Interviewer: What is the target, and where does the binder sit?

Designer: It is an archaeal CoA-binding domain-containing protein, possibly just one domain of it. A 63-residue minibinder lies across a site formed from helices, strands and loops. The structures and binding effects discussed here, however plausible, are computed rather than measured.

Interviewer: The target sequence is MHGDHAWLSAIRTVHVIGAGLNEDRPANRSFHDMREHGYRMVPVHPRDAGSSILGRPIMPHPWSSGDPEMFVLFLSPQIVLKEVRKWVIASRNIPFLWLQPGAESEEVRELLDSASLDYSAGKCWVTTSKGEGIVCDDPIPSLP

The starting binder is MKKKLKVYVVTMRLENGDEGVFFGDEDETLETILRKLELYREIVEEYHGSRVIDYEIKLKTSN

What happens with Leu5Thr + Phe22Met + Ile43Thr?

Designer: It underperforms badly in silico. Ile43, in the binder's helix, rests on target Ala49, Gly50 and Met59; the smaller, polar threonine reaches only Gly50. Thr5 loses target Arg85, while Met22 keeps target His61. Reduced packing may be responsible, and the parent sequence stays.

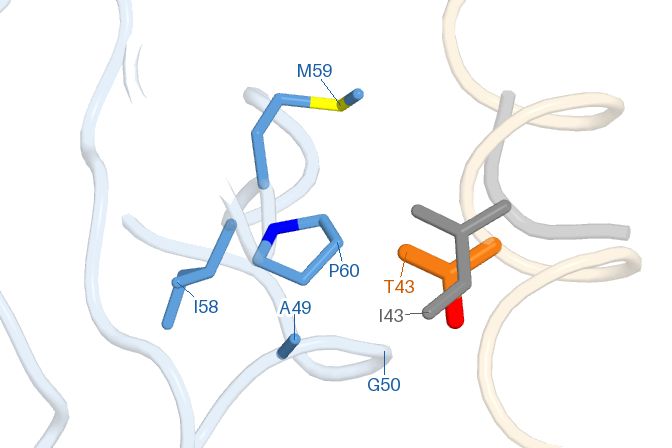
Ile43Thr near target Ala49, Gly50 and Met59, with the old side chain gray, the new orange and the target blue. The close-ups each come from a single predicted structure, whose polar contacts are dashed; the text follows the consensus of the predictions, so the two can differ.

Interviewer: And Leu5Glu?

Designer: That is predicted to boost binding and enters the parent sequence. This loop position keeps target Ile89 but leaves Arg85, so the contacts offer little explanation. A negative charge may suit the nearby basic residues, though no salt bridge appears.

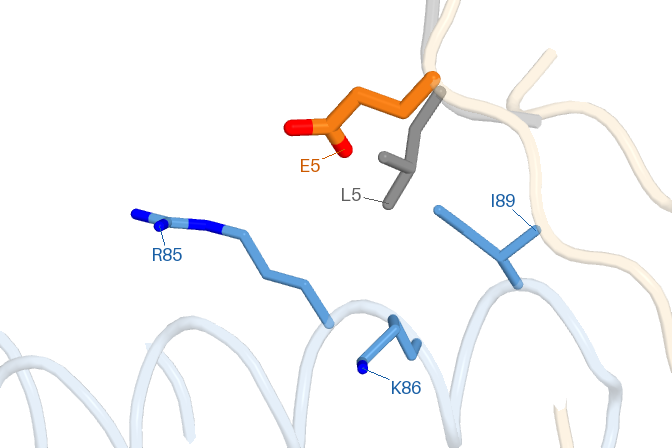
Leu5Glu beside target Arg85, Lys86 and Ile89.

Interviewer: How about Lys6Ser + Phe23Leu + Tyr47Glu?

Designer: It comes out far behind in the prediction. Leu23, on the second strand, loses phenylalanine's packing against target His61, though its backbone hydrogen-bonds there. Glu47 turns a hydrogen bond with target Arg40 into a salt bridge but loses target Val42. Position 6 has no steady contact either way. Removing two aromatic rings probably costs more than the charge pair returns.

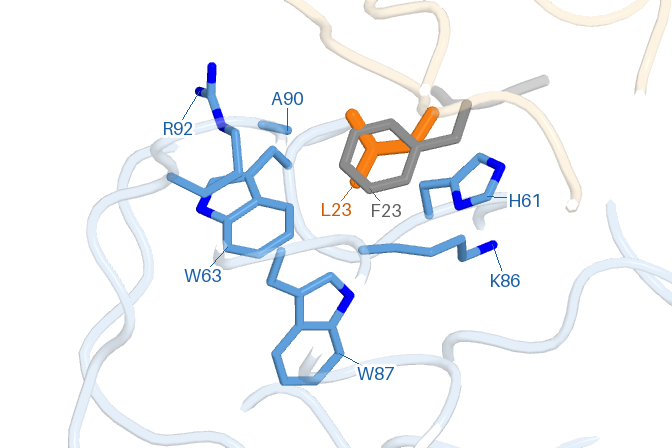
Phe23Leu among target His61, Trp87, Ala90 and Arg92.

Interviewer: What of Gly20Ala + Leu34Lys + Leu39Arg?

Designer: The trio outperforms in silico, and all three join the parent sequence. In the helix, Leu39 has no steady partner, whereas arginine's long side chain donates hydrogen bonds to the backbone of target Pro46 and Ala49. Ala20 settles against target Ser64, which glycine only grazes, and position 34 stays off the interface. This trial cannot apportion the credit.

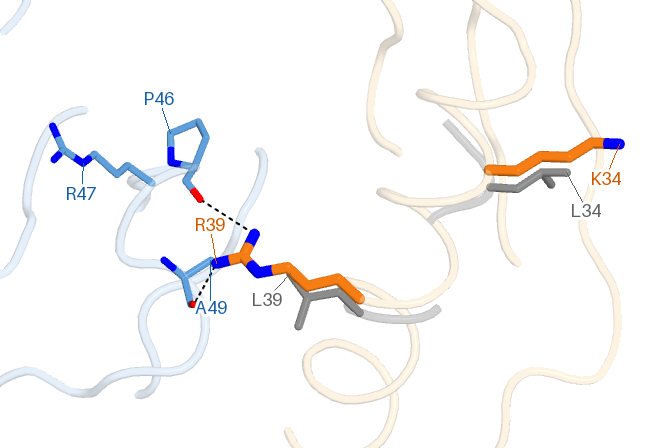
Leu39Arg and Leu34Lys, with target Pro46, Arg47 and Ala49.

Interviewer: Then Val21Thr + Tyr40Asp + Lys60Glu?

Designer: These are predicted to diminish binding. Thr21 and Asp40 gain hydrogen bonds to target Arg92 and His61, respectively. But position 21 stops packing on target Trp63, Glu60 leaves target Ile89, and the binder's Arg39 loses both its bonds. The new polar contacts apparently fail to compensate.

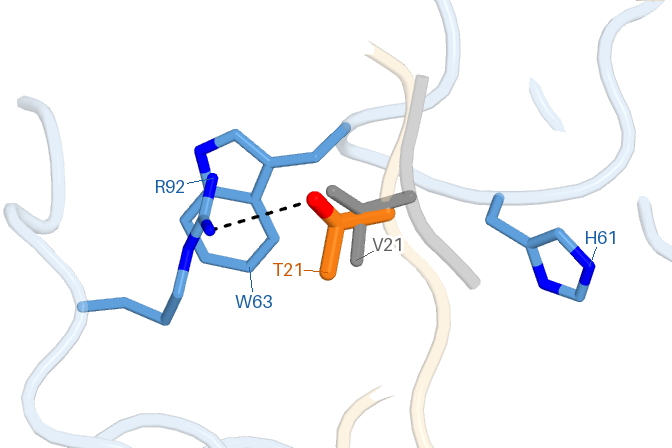
Val21Thr near target His61, Trp63 and Arg92.

Interviewer: What does Glu5Tyr + Ala20Leu + Val44Leu do?

Designer: It is predicted to be strongly deleterious. Tyr5 adds target Arg85, Leu20 keeps Ser64, and Leu44 reaches Pro60 and Ser64. Yet the binder's Val21, Phe23 and Ile43 each lose a packing partner, suggesting that the extra bulk unsettles the fit.

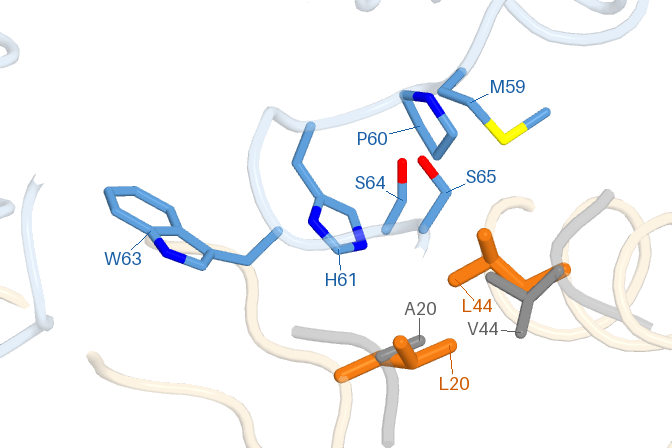
Val44Leu and Ala20Leu by target Met59, Pro60 and Ser64.

Interviewer: And Tyr47Gln?

Designer: The parent sequence comes out ahead in the prediction. The helix's tyrosine now spans target Pro57, Met59 and Ser65, and glutamine misses Ser65. A broad ring seems to cover this patch better than a flexible amide.

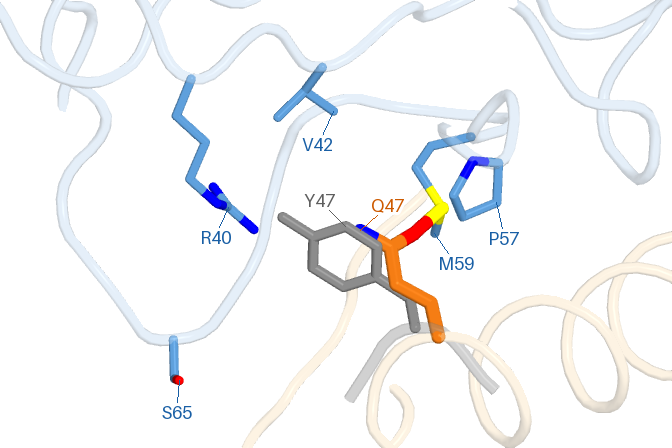
Tyr47Gln against target Pro57, Met59 and Ser65.

Interviewer: How does Asp25Ser fare?

Designer: It underperforms in silico. This loop aspartate forms salt bridges with target Lys82 and Lys86, while neutral serine has no steady contact. The lost charge pairing is the likely cause.

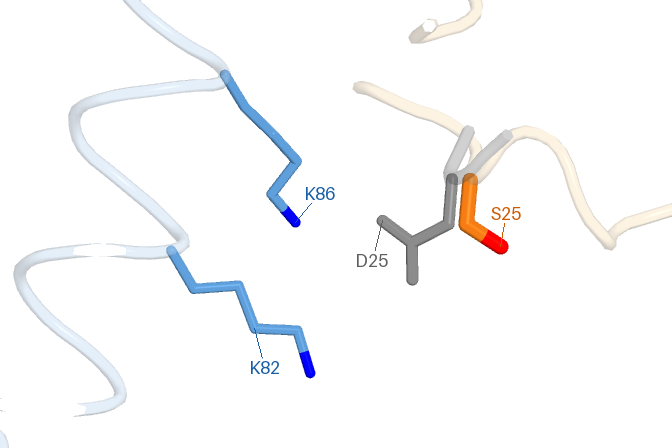
Asp25Ser opposite target Lys82 and Lys86.

Interviewer: What about Val9Ile + Ala20Leu + Ile43Val?

Designer: The set is predicted to diminish binding sharply. Ile9 keeps target Ala90, and Leu20 adds His61, but the shorter Val43 trades Met59 for Pro60. The binder's Val21 also loses its backbone bond with target Trp63. Crowding at 20 or shortening at 43 could contribute.

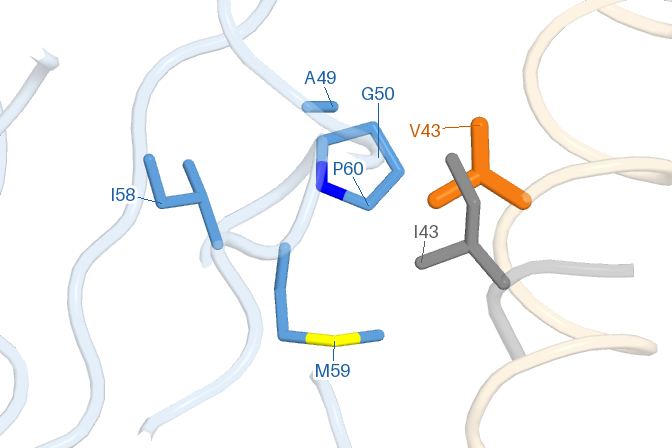
Ile43Val near target Ala49, Gly50, Met59 and Pro60.

Interviewer: And Arg13Tyr + Val21Thr + Lys58Val?

Designer: They come out behind in the prediction. Strand positions 13 and 58 make no steady target contact before or after. Thr21 retains valine's backbone bonds but loses packing on target Trp63, the clearest local change.

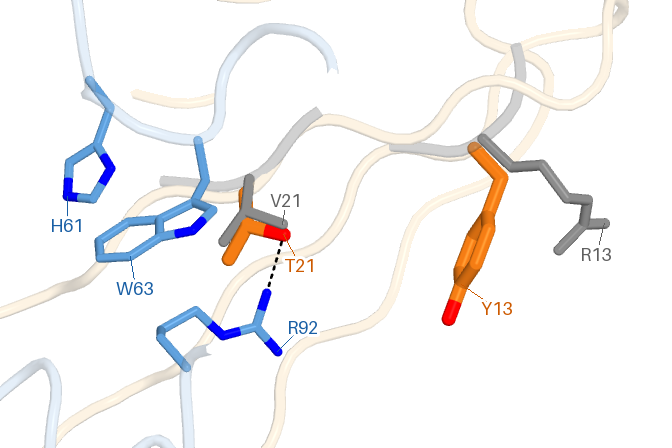
Val21Thr and Arg13Tyr, with target His61, Trp63 and Arg92.

Interviewer: What happens with Glu19Phe?

Designer: It underperforms by a wide margin in silico. Both side chains on this second strand merely brush target Trp63, so direct contacts don't explain it. Elsewhere, the binder's Glu5, Val21 and Phe23 each lose a contact, which may reflect a shifted pose.

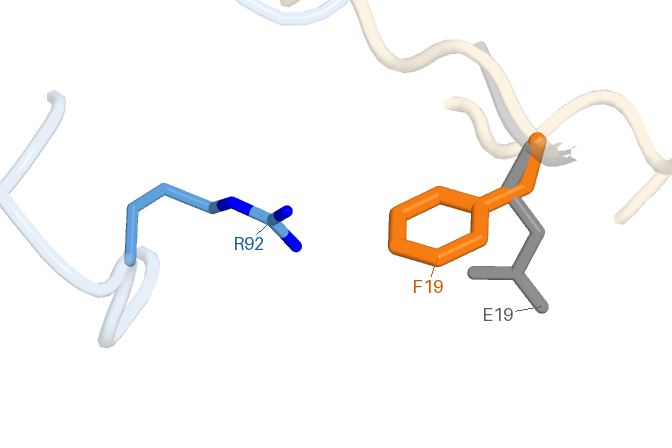
Glu19Phe with target Arg92.

Interviewer: And Val21Thr by itself?

Designer: Alone, it is predicted to be deleterious. Threonine keeps target Arg92 and the backbone bond to Trp63, but loses the His61 bond and the Trp63 packing. It resembles valine with a hydroxyl replacing a methyl, which suggests the tryptophan wants a nonpolar neighbour.

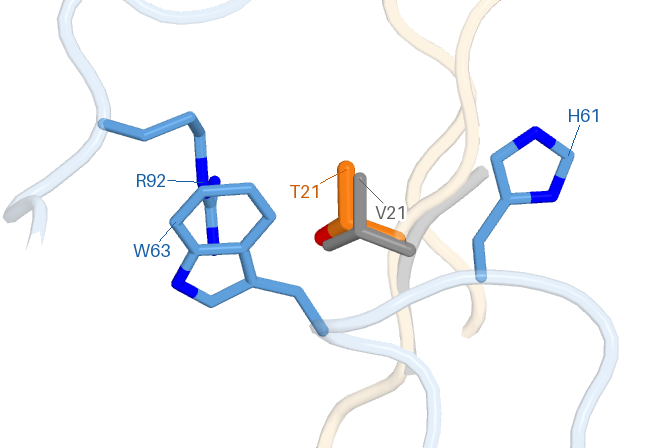
Val21Thr beside target His61, Trp63 and Arg92.

Interviewer: How about Glu5Met + Phe23Tyr + His48Ser?

Designer: That falls far behind in the prediction. Tyr23 hydrogen-bonds to target Glu83 and Trp87 and gains Trp63, but gives up Ala90 and Arg92. Ser48 loses histidine's bond to the target Ser64 backbone and its packing on Ser65. Met5 adds target Arg85. Either loss could matter, as could the binder's Asp25 nearing the like-charged Glu83.

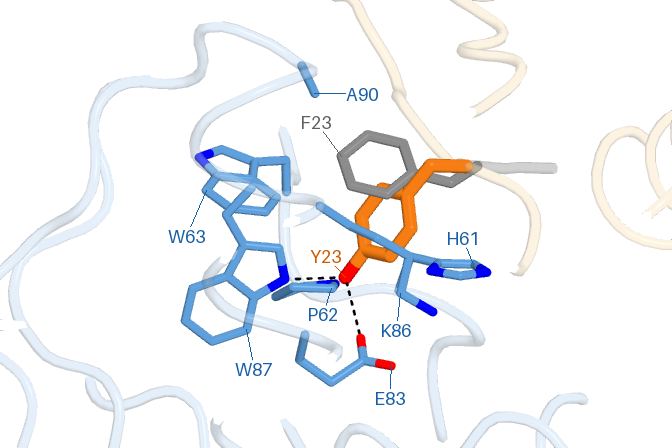
Phe23Tyr among target Trp63, Glu83, Trp87 and Ala90.

Interviewer: What of Val21Gln + Lys60Met + Thr61Met?

Designer: The combination is predicted to diminish binding. Gln21 gains hydrogen bonds to target Arg92 and the Ser64 backbone but, like threonine, stops packing on Trp63. The third-strand methionines leave their contacts unchanged. This again fits a nonpolar preference at 21.

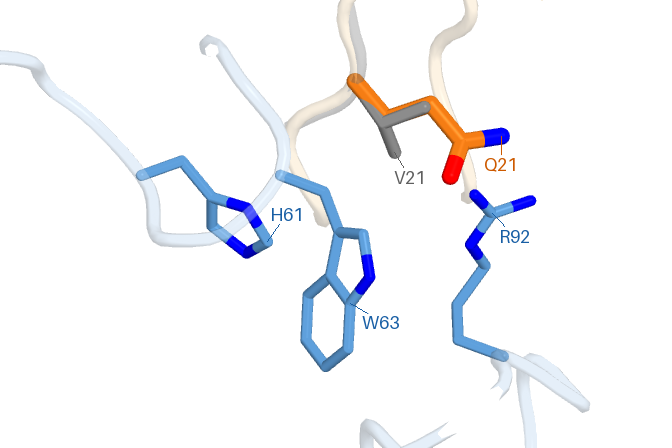
Val21Gln near target His61, Trp63 and Arg92.

Interviewer: And Arg39Val?

Designer: Valine underperforms in silico. Its short hydrocarbon side chain cannot replace the hydrogen bonds to the backbone of target Pro46 and Ala49. No other contact changes, which supports a contribution from arginine itself.

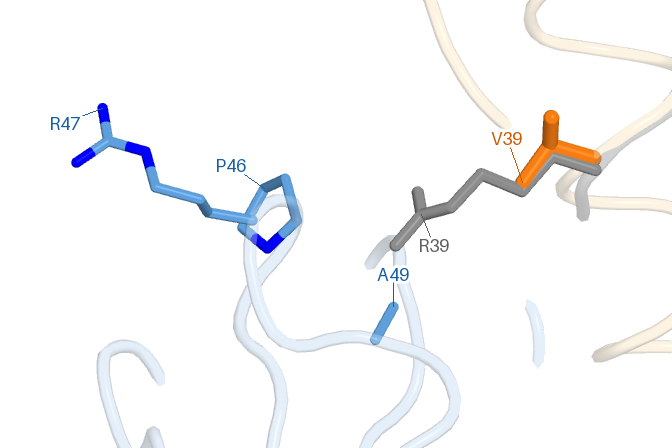
Arg39Val by target Pro46, Arg47 and Ala49.

Interviewer: What does Phe23Trp + Arg39Phe + Ser62Ala do?

Designer: The predicted effect is heavily deleterious. The larger Trp23 swaps target His61 for Trp63, and the binder's Val21 loses its packing there. Phe39 rests on target Ala49 without arginine's hydrogen bonds, while Ala62 keeps target Ile89. Crowding and lost bonds may both play a part.

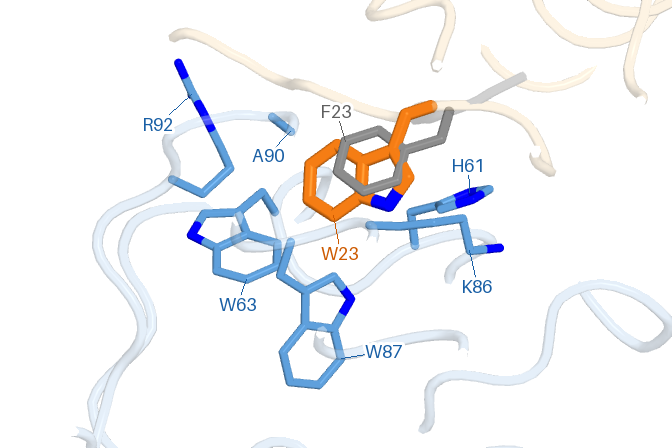
Phe23Trp among target His61, Trp63, Trp87 and Arg92.

Interviewer: How does Phe22His fare?

Designer: It comes out behind in the prediction. Both rings touch target His61, but with histidine, the binder's flanking Val21 and Phe23 lose their contacts to that residue. The more hydrophobic ring may seat this strand better.

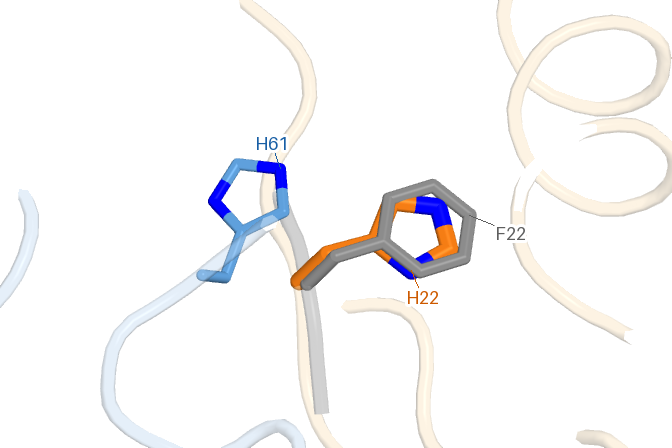
Phe22His against target His61.

Interviewer: Which design is best overall?

Designer: The one carrying Leu5Glu + Gly20Ala + Leu34Lys + Leu39Arg. It comes out far ahead of the start in the prediction, with a confidently modelled interface.

Its sequence is MKKKEKVYVVTMRLENGDEAVFFGDEDETLETIKRKLERYREIVEEYHGSRVIDYEIKLKTSN

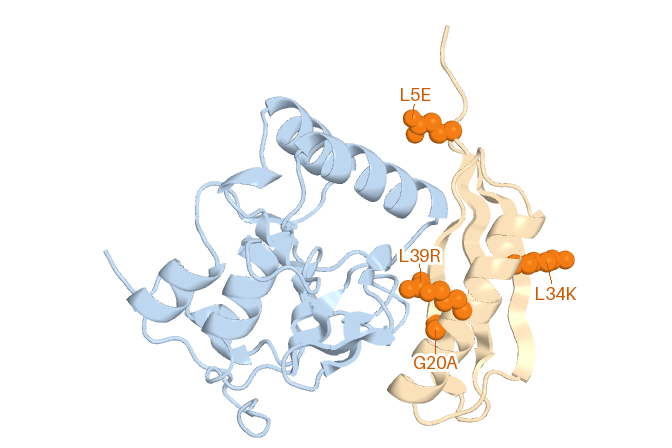
The final complex, with the target pale blue, the binder pale orange and the changed side chains as orange spheres.

Interviewer: So what does this target want from a binder?

Designer: The predictions favor a nonpolar second strand, with Val21 against target Trp63 and Arg92, Phe22 on His61, and Phe23 among His61, Lys86, Trp87, Ala90 and Arg92. They favor an acidic residue at 25 for target Lys82 and Lys86, and glutamate at 5 and 19, for less clear reasons. In the binder's helix, they favor Arg39 bonding to the target backbone and Tyr47 covering target Pro57, Met59 and Ser65.

Keeping Ala20 small and retaining Ile43 and His48 also looks sensible, though that evidence, as for Phe23, comes only from combined substitutions. Avoid polar side chains at 21 and 22, and be wary of extra bulk or new hydrogen bonds that displace existing packing.